The starting design is a nanobody modelled against the polyketide-8 synthase acyl carrier protein from Pseudonocardiaceae. No experimental measurements were used, so every structure and binding effect here is a computational prediction.

Target sequence: MNALVAERSDEIKQLVCRVLEVDAEQVSETDLFIDDLEADSMKMIELLAHLEIEFDVEIDEDELARLVNLRGVYEVLSAALDA

Starting nanobody: QVQLQESGGGLVQAGGSLRLSCAASGTTSNIRVSGWYRQAPGKEREFVAAINTRGITGYADSVKGRFTISRDNAKNTVYLQMNSLKPEDTAVYYCAVIAIRSRYFDSYSYWGQGTQVTVSS

Backbone model:
């Protein structure tokens, strides 16, 4: 995991939970955003925009399929920052 | 602050087409996501389509292949092309946008007042 992502991991979780309108205490790293947390595509596209703005990255189109849970968010951000 | 004006709703026969427009005005440079929701009488509001500033789109399963969302950045306008309309598409359609001003996870939602789409059999 990229050092910046690890350092800000709690903050990233709070962002994800705020966008998805779910309680952070009730979300695991592996809960699926769409199937388990009932996210729609607008919320997923909003989350992507926040991540790109906050970390000043453009997440590669072939990485978008991994934005399916919190663990995927950490991995995709780490890959974008390490590139 | 963002104001949204929807247009293009109306009455159409099943199998027909309509194009909805949502023109944004005000502080539009921070708009990052635009989309459409709909609400039929007695039903909960449901997601229809969304698009971001890079052109990444998402659609509800019920409209995939029939509806297309697009943007015209020069006009600050988002469109929903609705083809092969069915009576179950009858609803008030709401434009929604999300502005993200800068870092610090700061976002705001803005909504239009809605435009009626009625599909007769």
């Amino acid at each position: 995991m990229n050092a910046l992502v690890a350092e800000r991991s709690d903050e990233i979780k709070q962002l994800v939970c705020r966008v998805l309108e779910v309680d952070a205490e009730q979300v695991s790293e592996t809960d699926l955003f769409i199937d388990d947390l009932e996210a729609d595509s607008m919320k997923m596209i909003e989350l992507l925009a926040h991540l790109e703005i906050e970390f000043d990255v453009e997440i590669d189109e072939d990485e978008l399929a991994r934005l399916v849970n919190l663990r995927g968010v950490y991995e995709v951000l780490s890959a974008a920052l390490d590139a | 602050q963002v104001q949204l004006q929807e247009s293009g709703g109306g009455l159409v026969q099943a199998g027909g087409s309509l194009r909805l427009s949502c023109a944004a005005s005000g502080t539009t440079s921070n708009i990052r996501v635009s989309g459409w929701y709909r609400q039929a009488p007695g039903k909960e509001r449901e997601f229809v389509a969304a698009i971001n500033t890079r052109g990444i789109t998402g659609y509800a399963d019920s409209v995939k292949g029939r509806f297309t969302i697009s943007r015209d950045n020069a006009k600050n306008t988002v469109y929903l092309q609705m083809n092969s309309l069915k009576p179950e598409d009858t609803a008030v359609y709401y434009c929604a946008v999300i502005a993200i001003r800068s870092r610090y996870f700061d976002s705001y939602s803005y909504w239009g007042q809605g435009t009626q789409v009625t599909v007769s059999s």

Numbering runs sequentially along each chain, without an antibody scheme. The nanobody lies along a target helix running from Ser41 to Phe55. Its Val33, Tyr37, Phe47, Ala50 and Ile98 surround the target's Met42, while its Arg54 forms salt bridges with the target's Glu52 and Glu58. CDR3 covers the far end of that helix and reaches the target's Glu11, Leu15 and Arg18. Each design modifies the incumbent, meaning the best design so far.

## Positions 54, 100 and 105

How do Arg54Leu, Ile100Tyr and Phe105Ile compare with the starting design? Together they probably underperform it badly, and no reliable binding pose emerges. Leucine in CDR2 cannot keep arginine's salt bridges. In CDR3, tyrosine adds bulk where Ile100 meets the target's Ala49, His50 and Ile53, and Phe105 loses its ring. Any of these could be responsible.

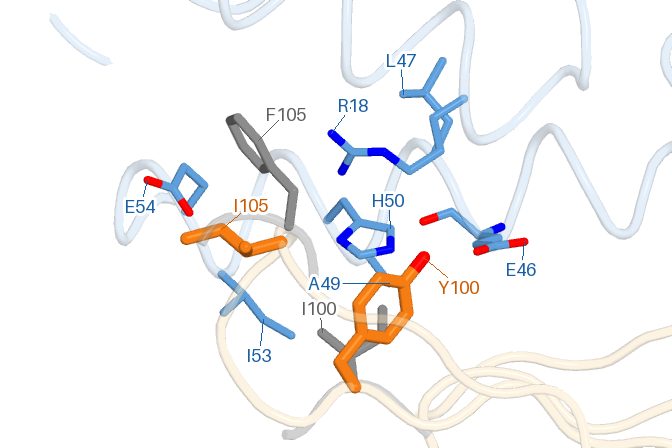
Ile100Tyr and Phe105Ile laid onto the earlier pose near the target's Arg18, His50 and Ile53, with old side chains gray, new ones orange and target residues blue. The close-ups each come from a single predicted structure, whose polar contacts are dashed; the discussion ignores those that don't recur across predictions.

## Position 56

What does Ile56Ser do to affinity? It sharply reduces predicted affinity and leaves the pose uncertain. This CDR2 isoleucine only grazes the target's Ile45, Leu48 and Leu64, but it may shelter that greasy patch in a way a small, polar serine cannot.

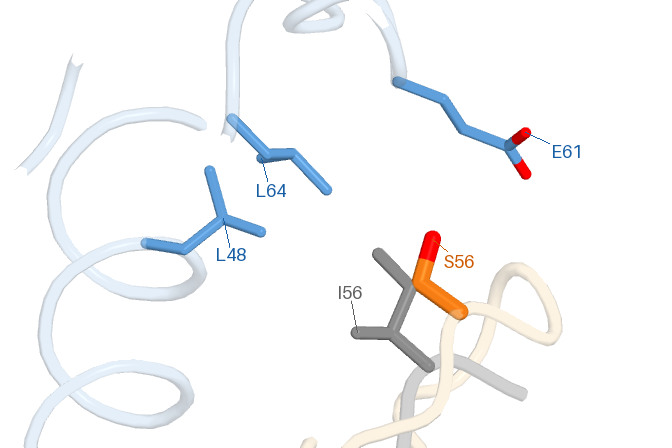
Ile56Ser beside the target's Leu48, Glu61 and Leu64.

## Positions 35, 59 and 107

Can I order Gly35Met, Tyr59His and Ser107His without losing binding? No, predicted binding drops steeply, with no dependable pose. Gly35 lies near the target's Met42, Tyr59 brushes its Ser41, and Ser107 hydrogen-bonds to its Glu46. Larger side chains at 35 and 107 may crowd the interface, though neither is tested alone.

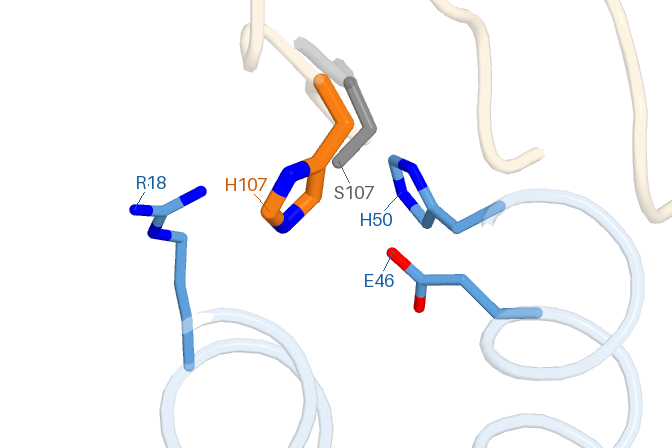
Ser107His laid onto the earlier pose, with the target's Arg18, Glu46 and His50.

## Position 30

Is Asn30Gly predicted to improve on the incumbent? No, the two are roughly equal. Neither residue at this CDR1 position keeps steady contact with the target, so the side chain seems dispensable.

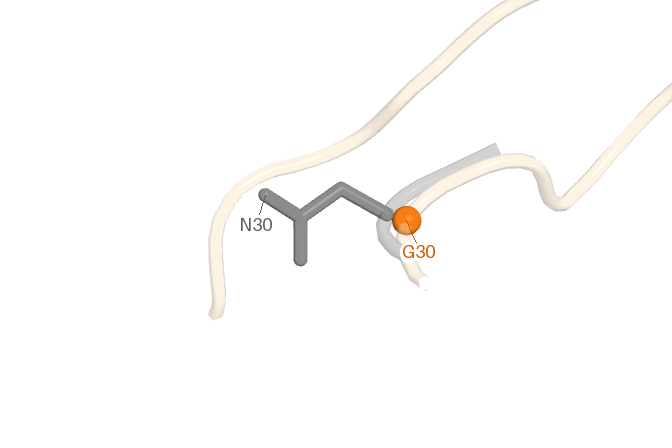
Asn30Gly, with no target residue close enough to draw.

## Position 106

Could Asp106Phe boost binding? No, it likely stays level. The CDR3 aspartate skims the target's His50, and phenylalanine merely skims His50 and Arg18. The binder's Tyr104 also loses its backbone hydrogen bond to the target's Glu54. The starting design remains the incumbent.

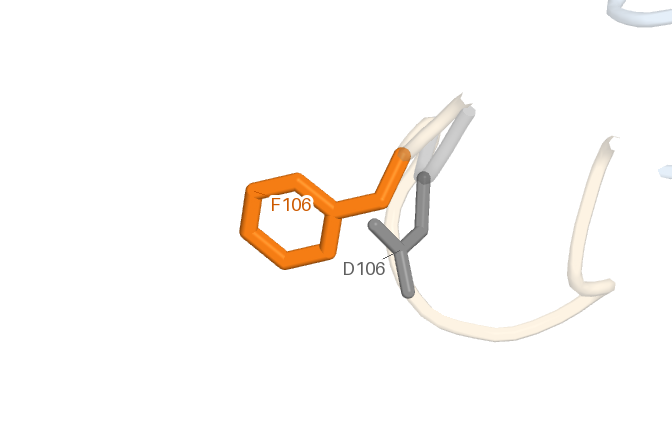
Asp106Phe, with no target residue within drawing range.

## Position 105

How does Phe105Asp compare with the incumbent? It probably outperforms it, and is carried forward. Phenylalanine rests against the target's Glu11, Leu15 and Glu54 and makes a backbone hydrogen bond to Arg18, whereas aspartate only brushes Arg18 and His50. The binder's Arg103 and Tyr104 gain contacts with the target's Ile53 and Glu54 respectively, although Arg103 also nears the like-charged Arg8. A negative charge near Arg18 might help, but the contacts do not clearly explain the gain.

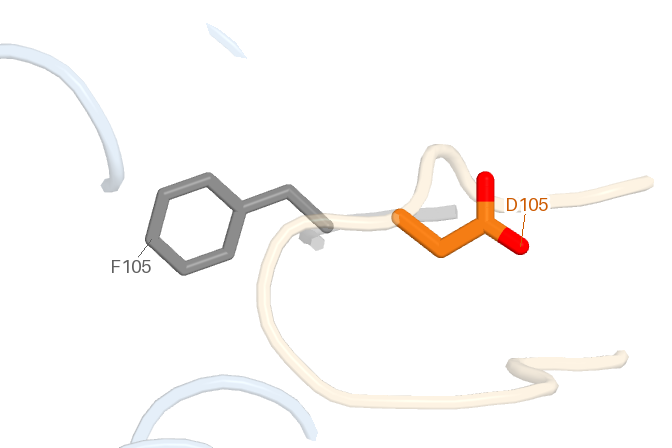
Phe105Asp, with the old binder laid onto the new pose and no target residue near enough to show.

## Position 34

What does Ser34Thr do to affinity? It leaves predicted affinity about where it was. Both CDR1 residues make only glancing contact with the target's Met42, so the extra methyl group appears to add little.

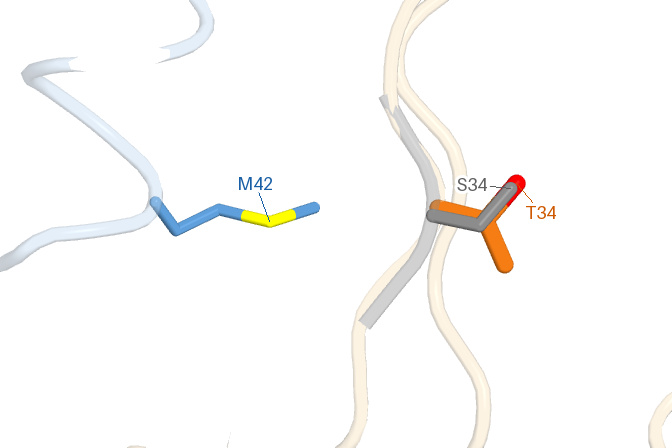
Ser34Thr next to the target's Met42.

## Positions 33, 34 and 58

Can I order Val33Ile, Ser34His and Gly58Lys without losing binding? No, binding likely drops. Ile33 adds the target's Glu46 to valine's contacts and Lys58 leans on its Ile45, but His34 finds no steady partner. The binder's Phe47, Ala50 and Asn52 lose their contacts with the target's Asp40, Met42 and Ile45 respectively, suggesting that the combined bulk disturbs the fit.

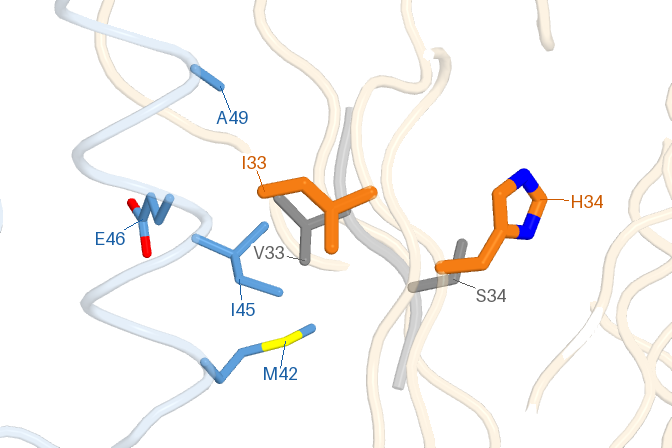
Val33Ile and Ser34His with the target's Met42, Ile45, Glu46 and Ala49.

## Position 52

Is Asn52Tyr predicted to be an improvement? Yes, and it becomes the incumbent. The CDR2 asparagine sits against the target's Ile45 alone. Tyrosine extends over Ile45, Leu48, Ala49 and Glu52, and hydrogen-bonds to that glutamate. A ring with a polar tip seems well suited to a hydrophobic patch with an acidic edge.

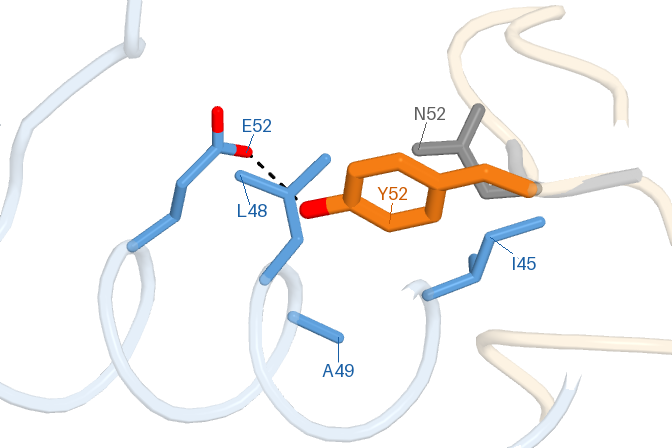
Asn52Tyr with the target's Ile45, Leu48, Ala49 and Glu52.

## Position 50

Could Ala50Pro boost binding? No, it likely reduces it. Alanine, at the start of CDR2, touches the target's Met42, and proline adds Ser41 and Ile45. However, the binder's Phe47 loses its hold on Met42. Proline may displace that framework residue or strain its own strand.

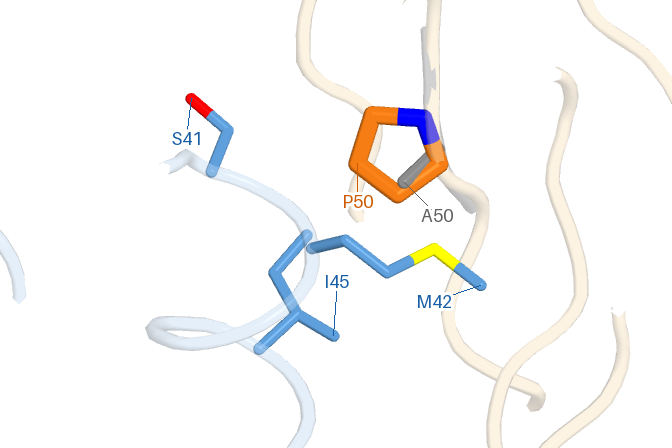
Ala50Pro with the target's Ser41, Met42 and Ile45.

## Position 98

How does Ile98Arg compare with the incumbent? It probably underperforms by a wide margin. Arginine gains a salt bridge to the target's Glu46 but gives up isoleucine's contact with Met42. Further along CDR3, Ile100 loses the target's Ala49, and Arg103 and Tyr104 lose contacts with its Glu54. The charge pair apparently cannot replace hydrophobic packing here.

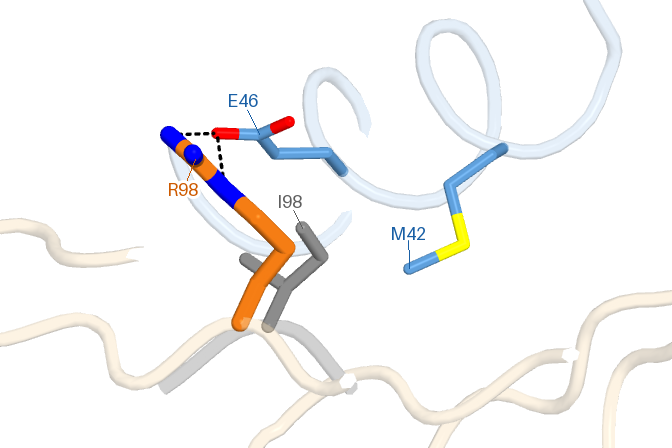
Ile98Arg with the target's Met42 and Glu46.

## Positions 59, 96 and 107

What do Tyr59Trp, Ala96Gly and Ser107Asn do to affinity? They greatly reduce predicted affinity. Trp59 loses tyrosine's light touch on the target's Ser41, Gly96 still grazes Met42, and Asn107 keeps serine's contacts with Glu46 and His50. The binder's Tyr104 lets go of the target's Glu54, hinting at a CDR3 shift, but these modest differences hardly explain so large a drop.

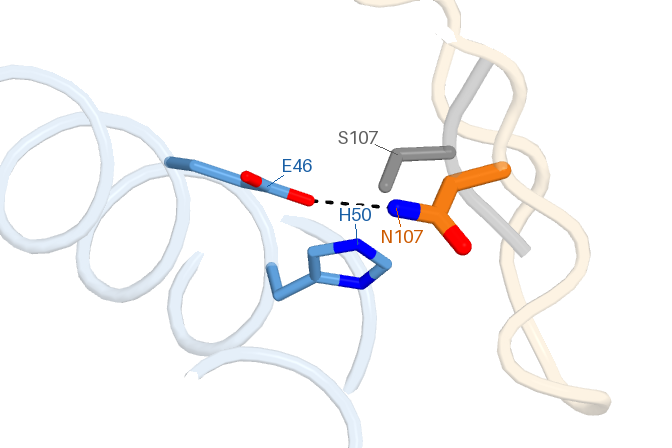
Ser107Asn with the target's Glu46 and His50.

## Positions 30, 32 and 105

Can I order Asn30Gly, Arg32Lys and Asp105Phe without losing binding? Yes, binding is predicted to improve, and all three are carried forward. Gly30 stays clear of the target, and Lys32 keeps arginine's contact with its Ile53. The restored Phe105 nestles among the target's Glu11, Leu15, His50, Glu54 and Phe55, with backbone hydrogen bonds to Arg18 and Glu54. The binder's Ser107 also bonds to Arg18, while Arg103 and Tyr104 shed some contacts.

The ring's packing is a tempting explanation, but removing it helped earlier. Its value may depend on the surrounding sequence, or another change here may supply the gain.

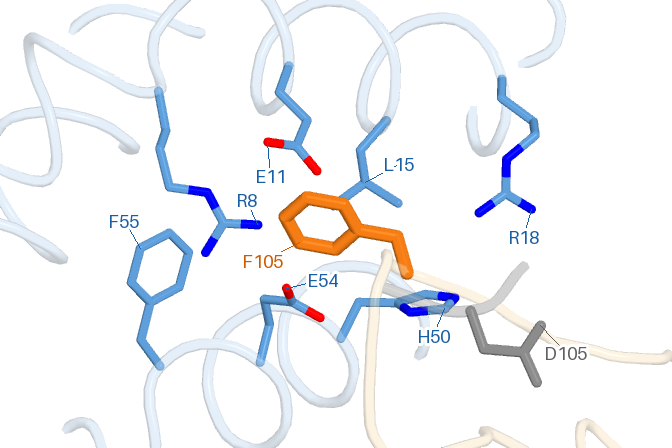
Asp105Phe, with the old binder laid onto the new pose, among target residues including Leu15, Arg18, His50 and Phe55.

## Position 52 again

Is Tyr52Arg predicted to be an improvement? No, it is a large step backward, with no trustworthy pose. Arginine could in principle pair with the target's Glu52, but a flexible, charged chain probably covers Ile45, Leu48 and Ala49 poorly. It also puts a second positive charge near the binder's Arg54.

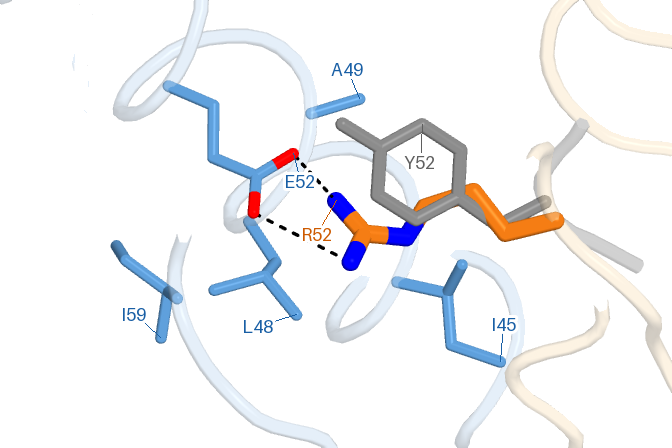
Tyr52Arg with the target's Ile45, Leu48, Ala49, Glu52 and Ile59.

## Positions 54, 97 and 102

Could Arg54Asn, Val97Tyr and Ser102Phe boost binding? No, they likely reduce it severely, and the pose becomes uncertain. Short, neutral asparagine cannot reproduce arginine's salt bridges to the target's Glu52 and Glu58. The other changes put large rings at CDR3 positions that only brush the target, so the blame cannot be assigned to one.

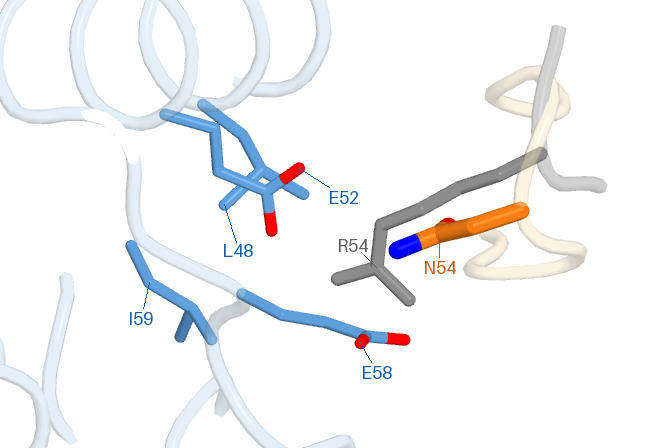
Arg54Asn with the target's Leu48, Glu52, Glu58 and Ile59.

## Position 103

How does Arg103Gly compare with the incumbent? It probably underperforms. Arginine only grazes the target's Glu54, and glycine gains a backbone hydrogen bond to it. Yet the binder's Tyr104 loses its own bond to Glu54, Phe105 leaves the target's His50, and Ser107 releases its Arg18. Glycine's flexibility may unsettle CDR3.

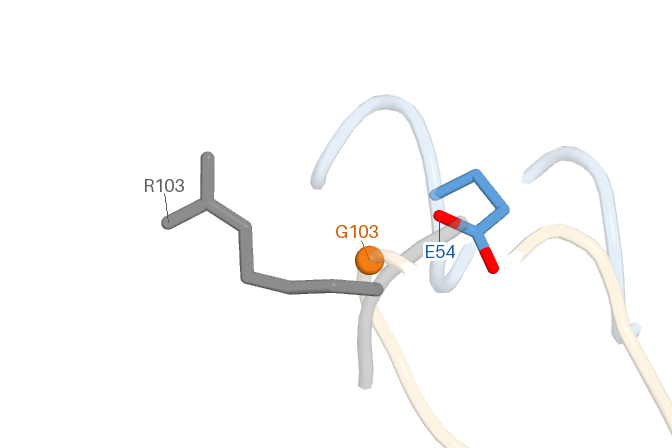
Arg103Gly beside the target's Glu54.

## Position 104

What does Tyr104His do to affinity? It leaves predicted affinity essentially unchanged, so the incumbent stays. Both CDR3 residues hydrogen-bond to the target's Glu54 through their backbone, which may be why either ring serves.

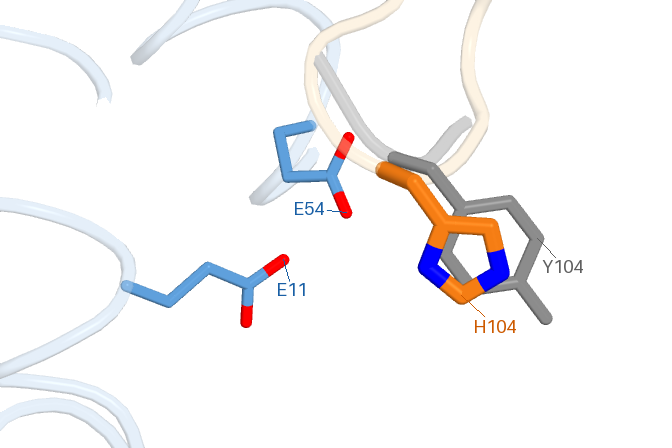
Tyr104His with the target's Glu11 and Glu54.

## Positions 52, 100 and 103

Can I order Tyr52Val, Ile100Val and Arg103Val without losing binding? No, predicted binding falls heavily, and no convincing pose remains. Valine lacks tyrosine's reach and its hydrogen bond to the target's Glu52. It also offers less surface than Ile100 to the target's Ala49, His50 and Ile53, and removes the charge at 103. The separate costs are unknown.

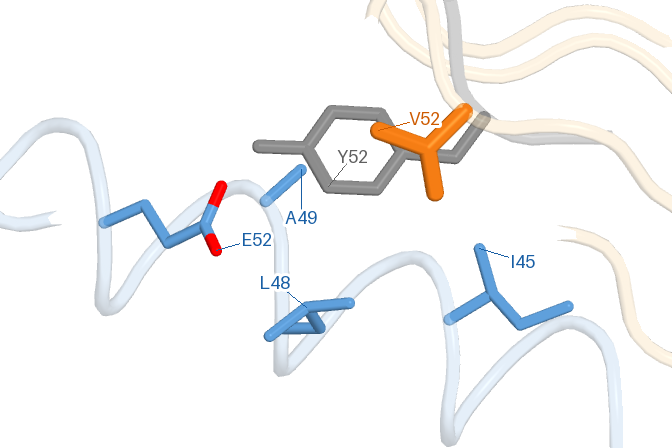
Tyr52Val with the target's Ile45, Leu48, Ala49 and Glu52.

## What the target wants

The best design carries Asn30Gly, Arg32Lys and Asn52Tyr, with Phe105 back in place. It is predicted to bind far better than the start, and its interface is modelled with confidence.

Final nanobody: QVQLQESGGGLVQAGGSLRLSCAASGTTSGIKVSGWYRQAPGKEREFVAAIYTRGITGYADSVKGRFTISRDNAKNTVYLQMNSLKPEDTAVYYCAVIAIRSRYFDSYSYWGQGTQVTVSS

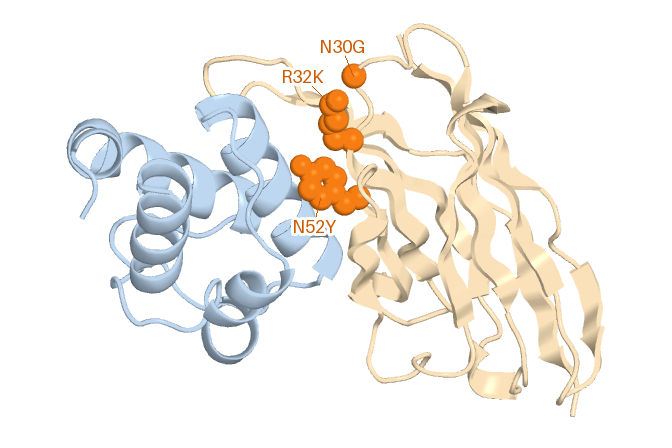
The final complex, with the target pale blue, the binder pale orange and side chains that differ from the start as orange spheres.

The predictions favor hydrophobic cover along the target's helix, with polar partners at its edges. Around the target's Met42, that means Val33, Tyr37, Phe47, a small Ala50 and a nonpolar Ile98. Tyrosine at binder position 52 is the clearest single gain that lasts, and Ile56 seems needed near the target's Leu64. Arg54 complements the target's acidic Glu52 and Glu58, and Ile100 covers its Ala49, His50 and Ile53, although neither is changed in isolation.

Binder positions 30, 34, 104 and 106 tolerate the single changes tried, while the preference at 105 remains unsettled. The predictions argue against arginine at 52 or 98, serine at 56, proline at 50 and glycine at 103. They also caution against gaining a local contact at the expense of neighbouring ones.